An exposed β-strand edge poses a particular chemical problem. Its backbone offers hydrogen bonds to any strand that lies alongside, but water can make those bonds too, so a binder must also suit the charged, aromatic and nonpolar groups around it. The edge here belonged to the neutral/alkaline non-lysosomal ceramidase C-terminal domain-containing protein of Rhodococcus koreensis, and its partner was a 69-residue minibinder. All structures and binding effects described here were predicted by a model, not measured in experiments.

Target sequence: MMGYSGSDVPRGPAPRDLSQFQPYFGPGIDHDERPAGRAFGDTLTQPATKTQSGQQVTVEFVTGHPRDNPRRGGTFFEIQRLSGDHWLRHADDGDWSTKYHWTRTEPHRSVARITWDVPPGTPAGRYRVQHYGDSRNAAGAVTSFTGTSNDFDVE

Starting binder: GRIYYIIELKDGLILPLKHGNSIIDEWEGLSVSVEDENGLAKITVKRKLSPDDPELRDEPAKVTRVVED

A model of the two together, with the target as the first chain:
């Protein structure tokens, strides 16, 4: 059990540069790597091609450690809906219907798993998931990337 | 506004997490999650006491709640 389980309304401004929250160095692991033949942002688990309210969508991406992306406008991903020829934000990690799960399965390699419990009343249409991540190479340089899932239909 | 939590662990690792997020580091034996429990955030931090510990143990953390416009 952690030492804090409730929340109070904060009174001060949010930190504007969260890079100061990256001092941790694991056991000799200070950079991100990608699986052979893959790029950062590649989709490892694609969504089912069709879904509906009451079902859960799961997508997984090759990503980097959260310390390399402590904050990027407050989102790690968006659920987007196609409107004409434009993709518009439908939901993101601020919505109760979504969850973001990061896992390190091997030294230097990690996966971002995103789930979306499709709510009642979700408009029928074409959707996708985009993941916004950063990776740190062995030289310490941080590079941003975007992962994009296959499209799927909400019926 | 968005709400997130700055979670500072005993070894200095600082994690900015939002509701529904989790960090699972199987290599280091670390588990951090932020869950909704009846409108309250339930923040769980567990870590191995030593590299050879077979179990994840509860670990105290410093938590700061942040609200953005």
């Amino acid at each position: 059990m952690m030492g804090y389980s409730g929340s109070d309304v904060p009174r001060g401004p949010a930190p504007r540069d969260l890079s100061q929250f990256q001092p941790y160095f694991g056991p000799g692991i200070d950079h991100d790597e990608r699986p052979a033949g893959r790029a950062f942002g590649d989709t490892l688990t694609q969504p089912a091609t069709k879904t509906q309210s009451g079902q859960q969508v799961t997508v997984e991406f090759v990503t980097g450690h959260p310390r390399d992306n402590p904050r990027r406008g407050g989102t790690f991903f968006e659920i987007q809906r196609l409107s004409g020829d434009h993709w518009l934000r439908h939901a993101d990690d601020g919505d109760w219907s979504t969850k973001y799960h990061w896992t390190r399965t091997e030294p230097h390699r990690s996966v971002a798993r995103i789930t979306w419990d499709v709510p009642p009343g979700t408009p029928a249409g074409r959707y996708r998931v985009q993941h916004y991540g950063d990776s740190r190479n062995a030289a310490g340089a941080v590079t941003s990337f975007t992962g994009t899932s296959n499209d799927f239909d909400v019926e | 506004g968005r709400i997130y939590y700055i979670i500072e662990l005993k070894d200095g690792l600082i994690l900015p997490l939002k509701h529904g997020n989790s960090i699972i580091d199987e290599w280091e034996g670390l588990s951090v999650s932020v869950e909704d429990e009846n409108g309250l955030a339930k923040i769980t931090v567990k870590r191995k006491l030593s590299p050879d510990d077979p179990e994840l143990r509860d670990e105290p953390a410093k938590v700061t709640r942040v609200v953005e416009d």

At the start, the binder's third strand paired with the target's backbone at Y100, W102 and R104. Each variant was built on the best design so far and compared with it, and swaps always refer to binder residues.

The first swap, N21→D, changed a third-strand residue that rested against the target's Y100. Predicted binding was stronger, and D21 was kept. The aspartate held that contact and added a hydrogen bond to Y100's backbone, plausibly securing this end of the paired strands. The binder also shifted, its K18 trading a salt bridge with the target's D93 for hydrogen bonds to the backbone of D93 and T98.

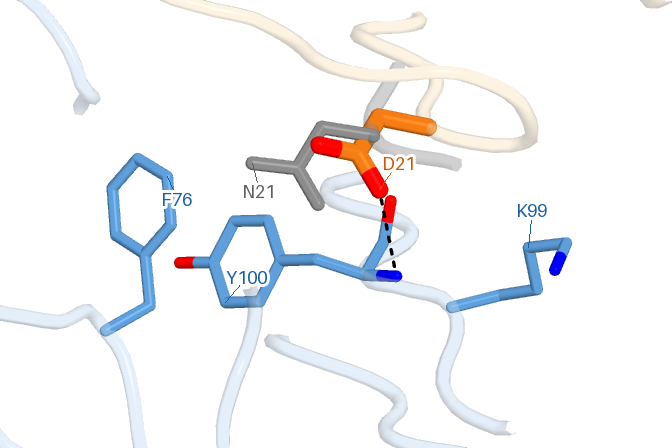
N21→D beside the target's K99 and Y100, with the old side chain in gray, the new one in orange and target residues in blue. Only one of the repeated predictions is pictured each time, with dashes for its possible hydrogen bonds; the text counts only contacts that most of the models share.

In the loop after that strand, E28→L replaced a glutamate that touched the target's I29. The swap was computed to be unfavorable and was dropped. Leucine reached the target's G26 as well as I29, so the contacts alone did not explain the loss.

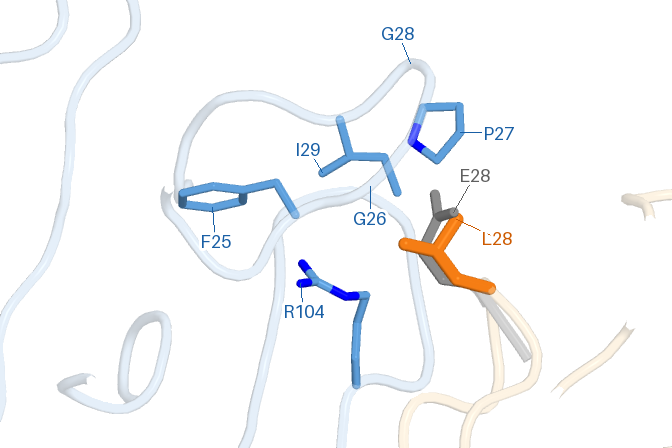
E28→L with the target's G26, P27, I29 and R104.

I24→T/E26→K altered two residues that hydrogen-bonded to the target's backbone, with I24 also touching its T103 and E26 its T105. This variant was expected to be a weaker binder. T24 preserved the pairing but left T103, while K26 found no stable partner. Losing position 26's bond to the target's R104 may have frayed the end of the strand.

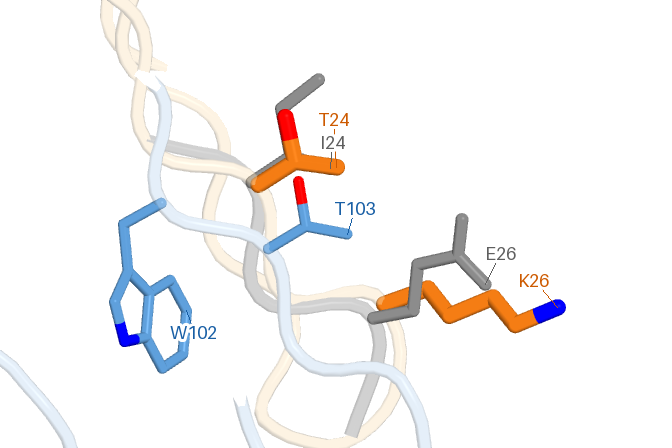
I24→T/E26→K near the target's W102 and T103, with the old binder overlaid on the new pose.

R2→E/E28→S removed a first-strand arginine that formed a salt bridge with the target's D92, along with the glutamate against its I29. Predicted binding fell sharply. E2 sat near the target's D95, and S28 only grazed its R104. Turning attraction into repulsion at an acidic patch was a likely cause, though the serine may have contributed.

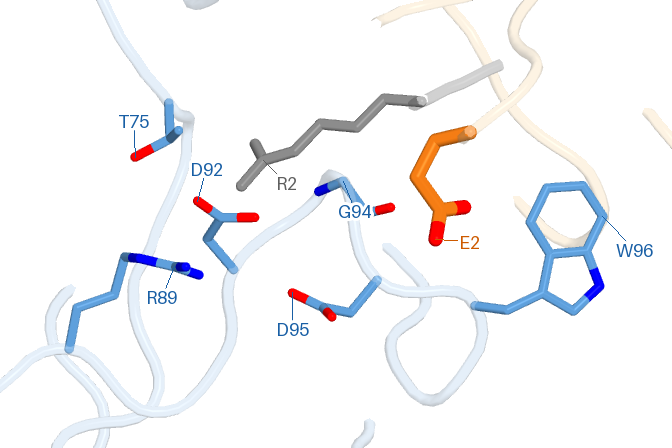
R2→E among the target's R89, D92, G94 and D95.

Within the pairing strand, S22→K/I23→M changed a serine hydrogen-bonded to the target's H101 and an isoleucine lying against its P66 and W102. The pair was computed to be unfavorable. Methionine kept the same neighbors and the backbone pairing survived, but lysine merely leaned on H101. The missing serine hydrogen bond may have been the cost.

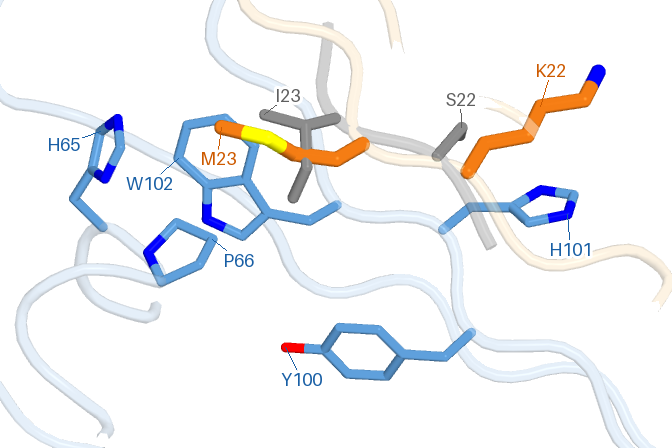
S22→K/I23→M with the target's P66, H101 and W102.

Y4→R/L15→I involved the first and second strands, where Y4 touched the target's R71 and L15 its P66. Predicted binding weakened. R4 only brushed the target's R72 to G74, and I15 had no lasting contact. Both original contacts were gone, and an arginine was probably a poor neighbor for the target's own arginines.

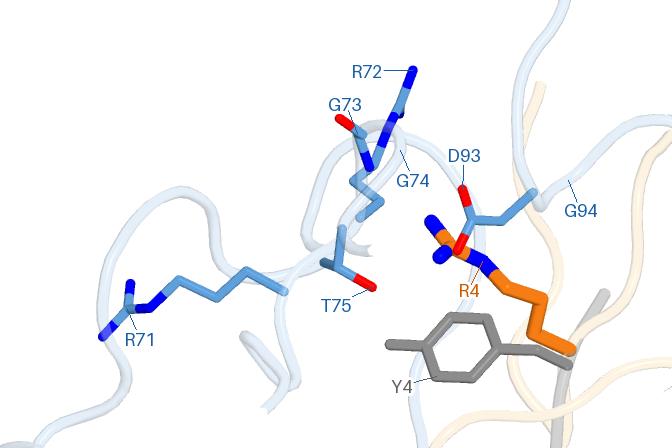
Y4→R near the target's R71, R72, G73 and G74.

D11→K/E26→T changed loop residues that touched the target's Y24 and T105, respectively. The result was expected to be a weaker binder. K11 still met Y24, and T26 kept its backbone bond to the target's R104 and even added another, but it left T105. That lost contact or the more positive charge could have outweighed the new bond.

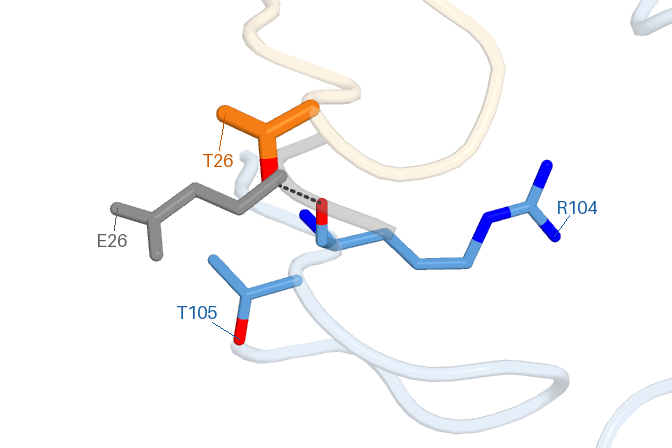
E26→T beside the target's R104 and T105.

D25→V/E26→S removed adjacent acids, of which D25 formed a salt bridge with the target's R104 and E26 bonded to that residue's backbone. Predicted binding was far weaker. The model could not place the binder reliably, so no new contacts could be read, although leaving R104 without its charged partner was a plausible cause.

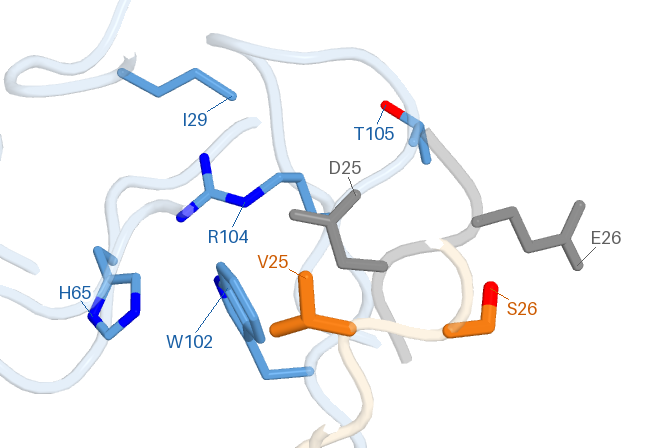
D25→V/E26→S with the target's W102, R104 and T105.

I23→Y/W27→V changed the isoleucine against the target's P66 and W102 and a loop tryptophan that touched its P107. This combination was computed to be favorable, and both swaps were carried forward. Y23 retained the old contacts and hydrogen-bonded to the target's H65, while V27 nestled among its I29 and R104 through P107. The smaller side chain may have let the loop settle closer, but either swap could have driven the gain.

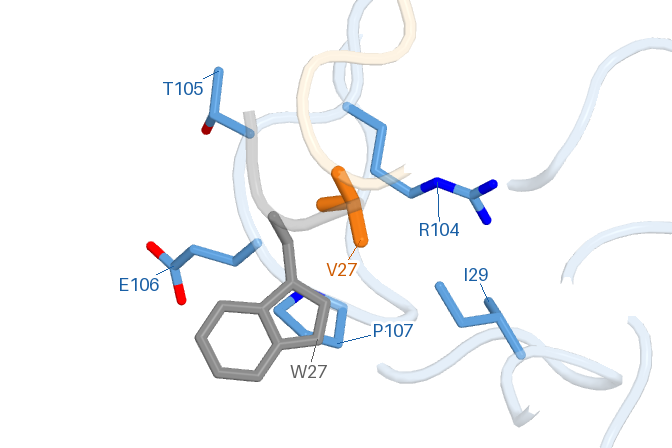
W27→V among the target's I29, R104, T105, E106 and P107.

E28→L was then tried on this new background, where the glutamate only skimmed the target's G26, P27, I29 and R104. This time predicted binding was stronger, and L28 was retained. Leucine lay against the target's G26, P27 and I29, a patch suited to a nonpolar group. The earlier leucine had made similar contacts, so the difference probably came from how Y23 and V27 positioned the loop. A swap's value can depend on its neighbors.

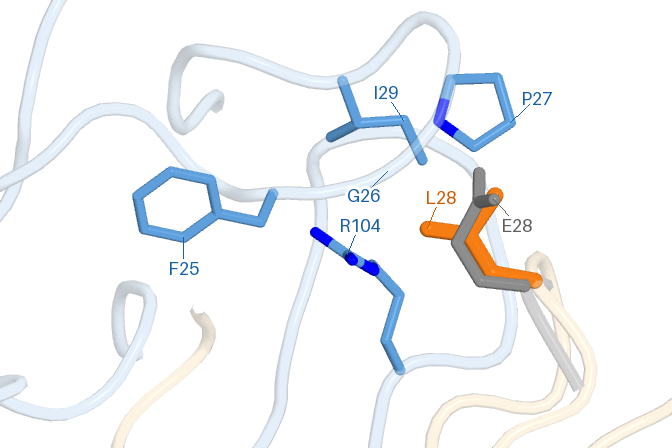
E28→L with the target's F25, G26, P27 and I29.

H19→S/V27→D replaced a loop histidine resting on the target's W96 and the valine beside its I29 and R104 through P107. The variant was expected to be a much weaker binder. S19 still touched W96 and gained a backbone bond to the target's K99, but D27 held only E106 and P107. A carboxylate likely fitted badly in a snug site next to a glutamate.

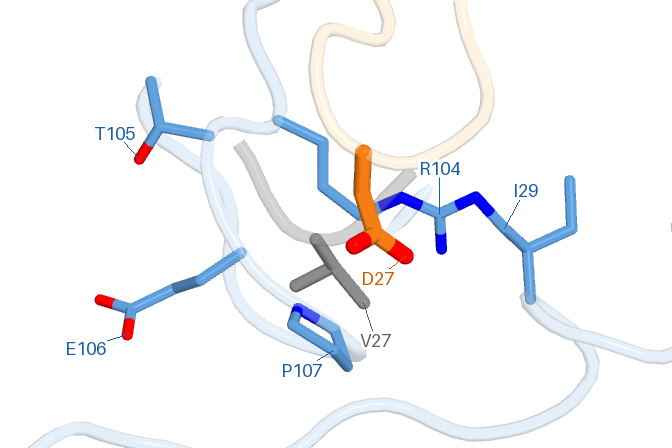
V27→D near the target's I29, R104, E106 and P107.

D25→T/V27→A changed that same valine together with the aspartate paired with the target's R104. The computed effect was strongly unfavorable, and no trustworthy binding arrangement emerged. Threonine cannot form a salt bridge and alanine fills less space than valine, so both may have loosened this end of the interface.

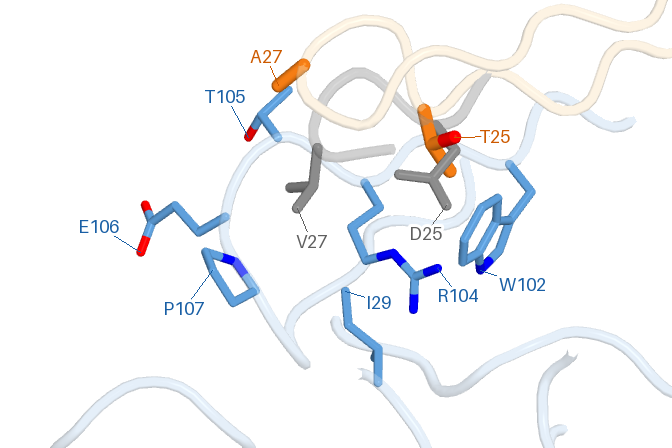
D25→T/V27→A near the target's I29, R104 and P107, with the variant overlaid on the earlier design's pose.

P16→Y/I24→V combined a second-strand proline that had no stable target contact with the pairing isoleucine that touched the target's T103. Predicted binding strengthened, and both swaps stayed. Y16 lay across the target's D68, N69 and P70, and the binder's I14 gained a backbone bond to the target's Q22. V24 kept the pairing but left T103, as threonine had, suggesting that this contact was dispensable. The tyrosine's added surface was the likelier source of the gain, though it was not tested alone.

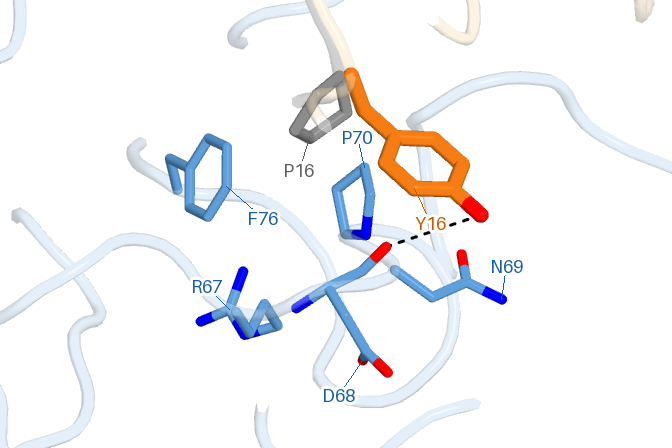
P16→Y beside the target's D68, N69 and P70.

K18→L replaced a loop lysine that hydrogen-bonded to the backbone of the target's D93, D95 and T98 and to the T98 side chain. By itself, the swap made predicted binding far weaker. Leucine touched the target's R71 and D93 but made none of those bonds, and the binder shifted, losing contacts as far away as its V27 and L28. The lysine's ammonium group had apparently anchored the binder in this oxygen-rich loop.

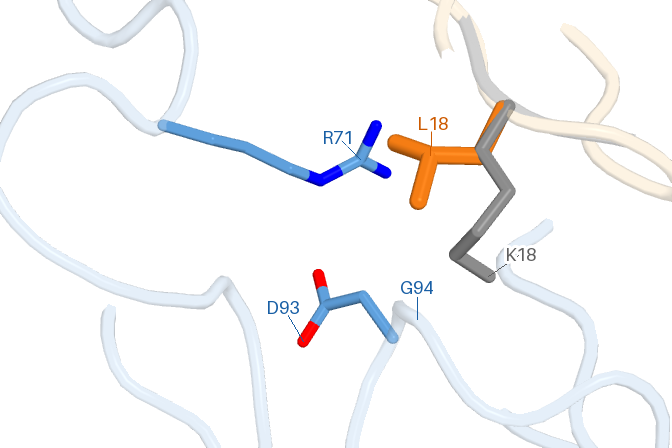
K18→L with the target's R71, D93 and G94, the old binder overlaid on the new pose.

R2→V/D25→N neutralized the residues that formed salt bridges with the target's D92 and R104. The pair was computed to be highly unfavorable. V2 still touched the target's G94 and N25 its R104, but both bridges were gone. Since asparagine nearly matches aspartate in shape, charge probably mattered, though the loss could not be divided between the two sites.

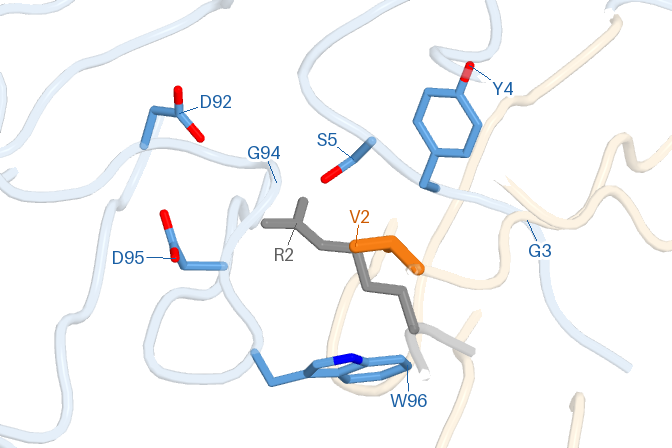
R2→V near the target's D92, G94 and D95.

D11→L/G12→W put large nonpolar groups at the entry to the second strand, where both original residues grazed the target's F25. This variant was expected to be a far weaker binder, and the model found no dependable placement for it. Those faint contacts explained little. Aspartate and glycine often support tight turns, so the swaps may have disturbed the binder's own shape.

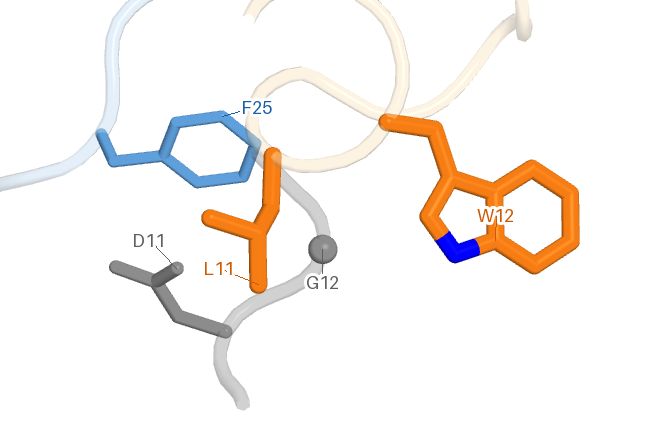
D11→L/G12→W near the target's F25, with the variant overlaid on the earlier design's pose.

Y16→F removed only the hydroxyl from the ring lying on the target's D68, N69 and P70. Predicted binding was weaker, so tyrosine remained. F16 made no persistent contact, and the bond from the binder's I14 to the target's Q22 disappeared. The hydroxyl seemed to help seat the ring on this polar surface, although no specific hydrogen bond accounted for it.

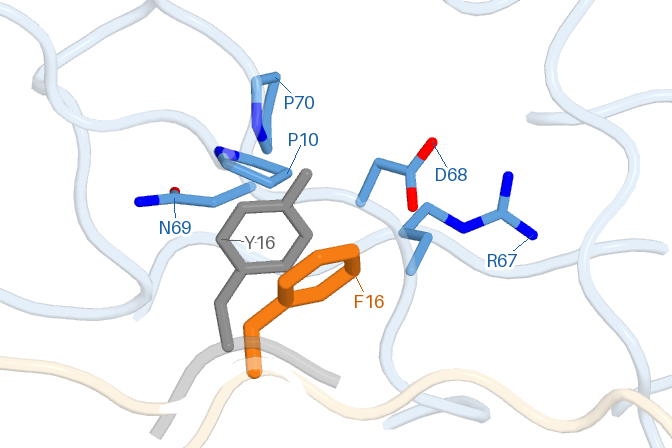
Y16→F beside the target's R67, D68, N69 and P70.

The best design overall carried P16→Y/N21→D/I23→Y/I24→V/W27→V/E28→L. It had a confidently modelled interface and was expected to be a much stronger binder than the starting design.

Final binder: GRIYYIIELKDGLILYLKHGDSYVDEVLGLSVSVEDENGLAKITVKRKLSPDDPELRDEPAKVTRVVED

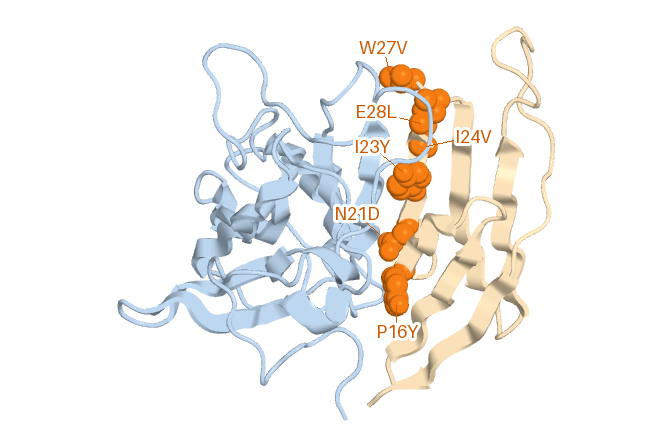
The whole final complex, with the target in pale blue, the binder in pale orange and side chains that differ from the start as orange spheres.

The predictions favored a binder whose residues 21 to 26 ran along the target's Y100 to R104 edge, with aspartate at 21, serine at 22 facing the target's H101, and tyrosine at 23 reaching its H65. Around that strand, they favored lysine at 18 for the target's D93 to T98 segment, arginine at 2 for its D92, aspartate at 25 for its R104, and tyrosines at 4 and 16 for its D68 to R71 stretch. Compact valine suited position 27, and leucine suited 28 once Y23 and V27 were present. The changes to avoid were a nonpolar replacement for K18 and the loss of Y16's hydroxyl and, on the less certain evidence of paired swaps, broken salt bridges, acids at 2 or 27, replacement of E26 and bulky groups at 11 and 12.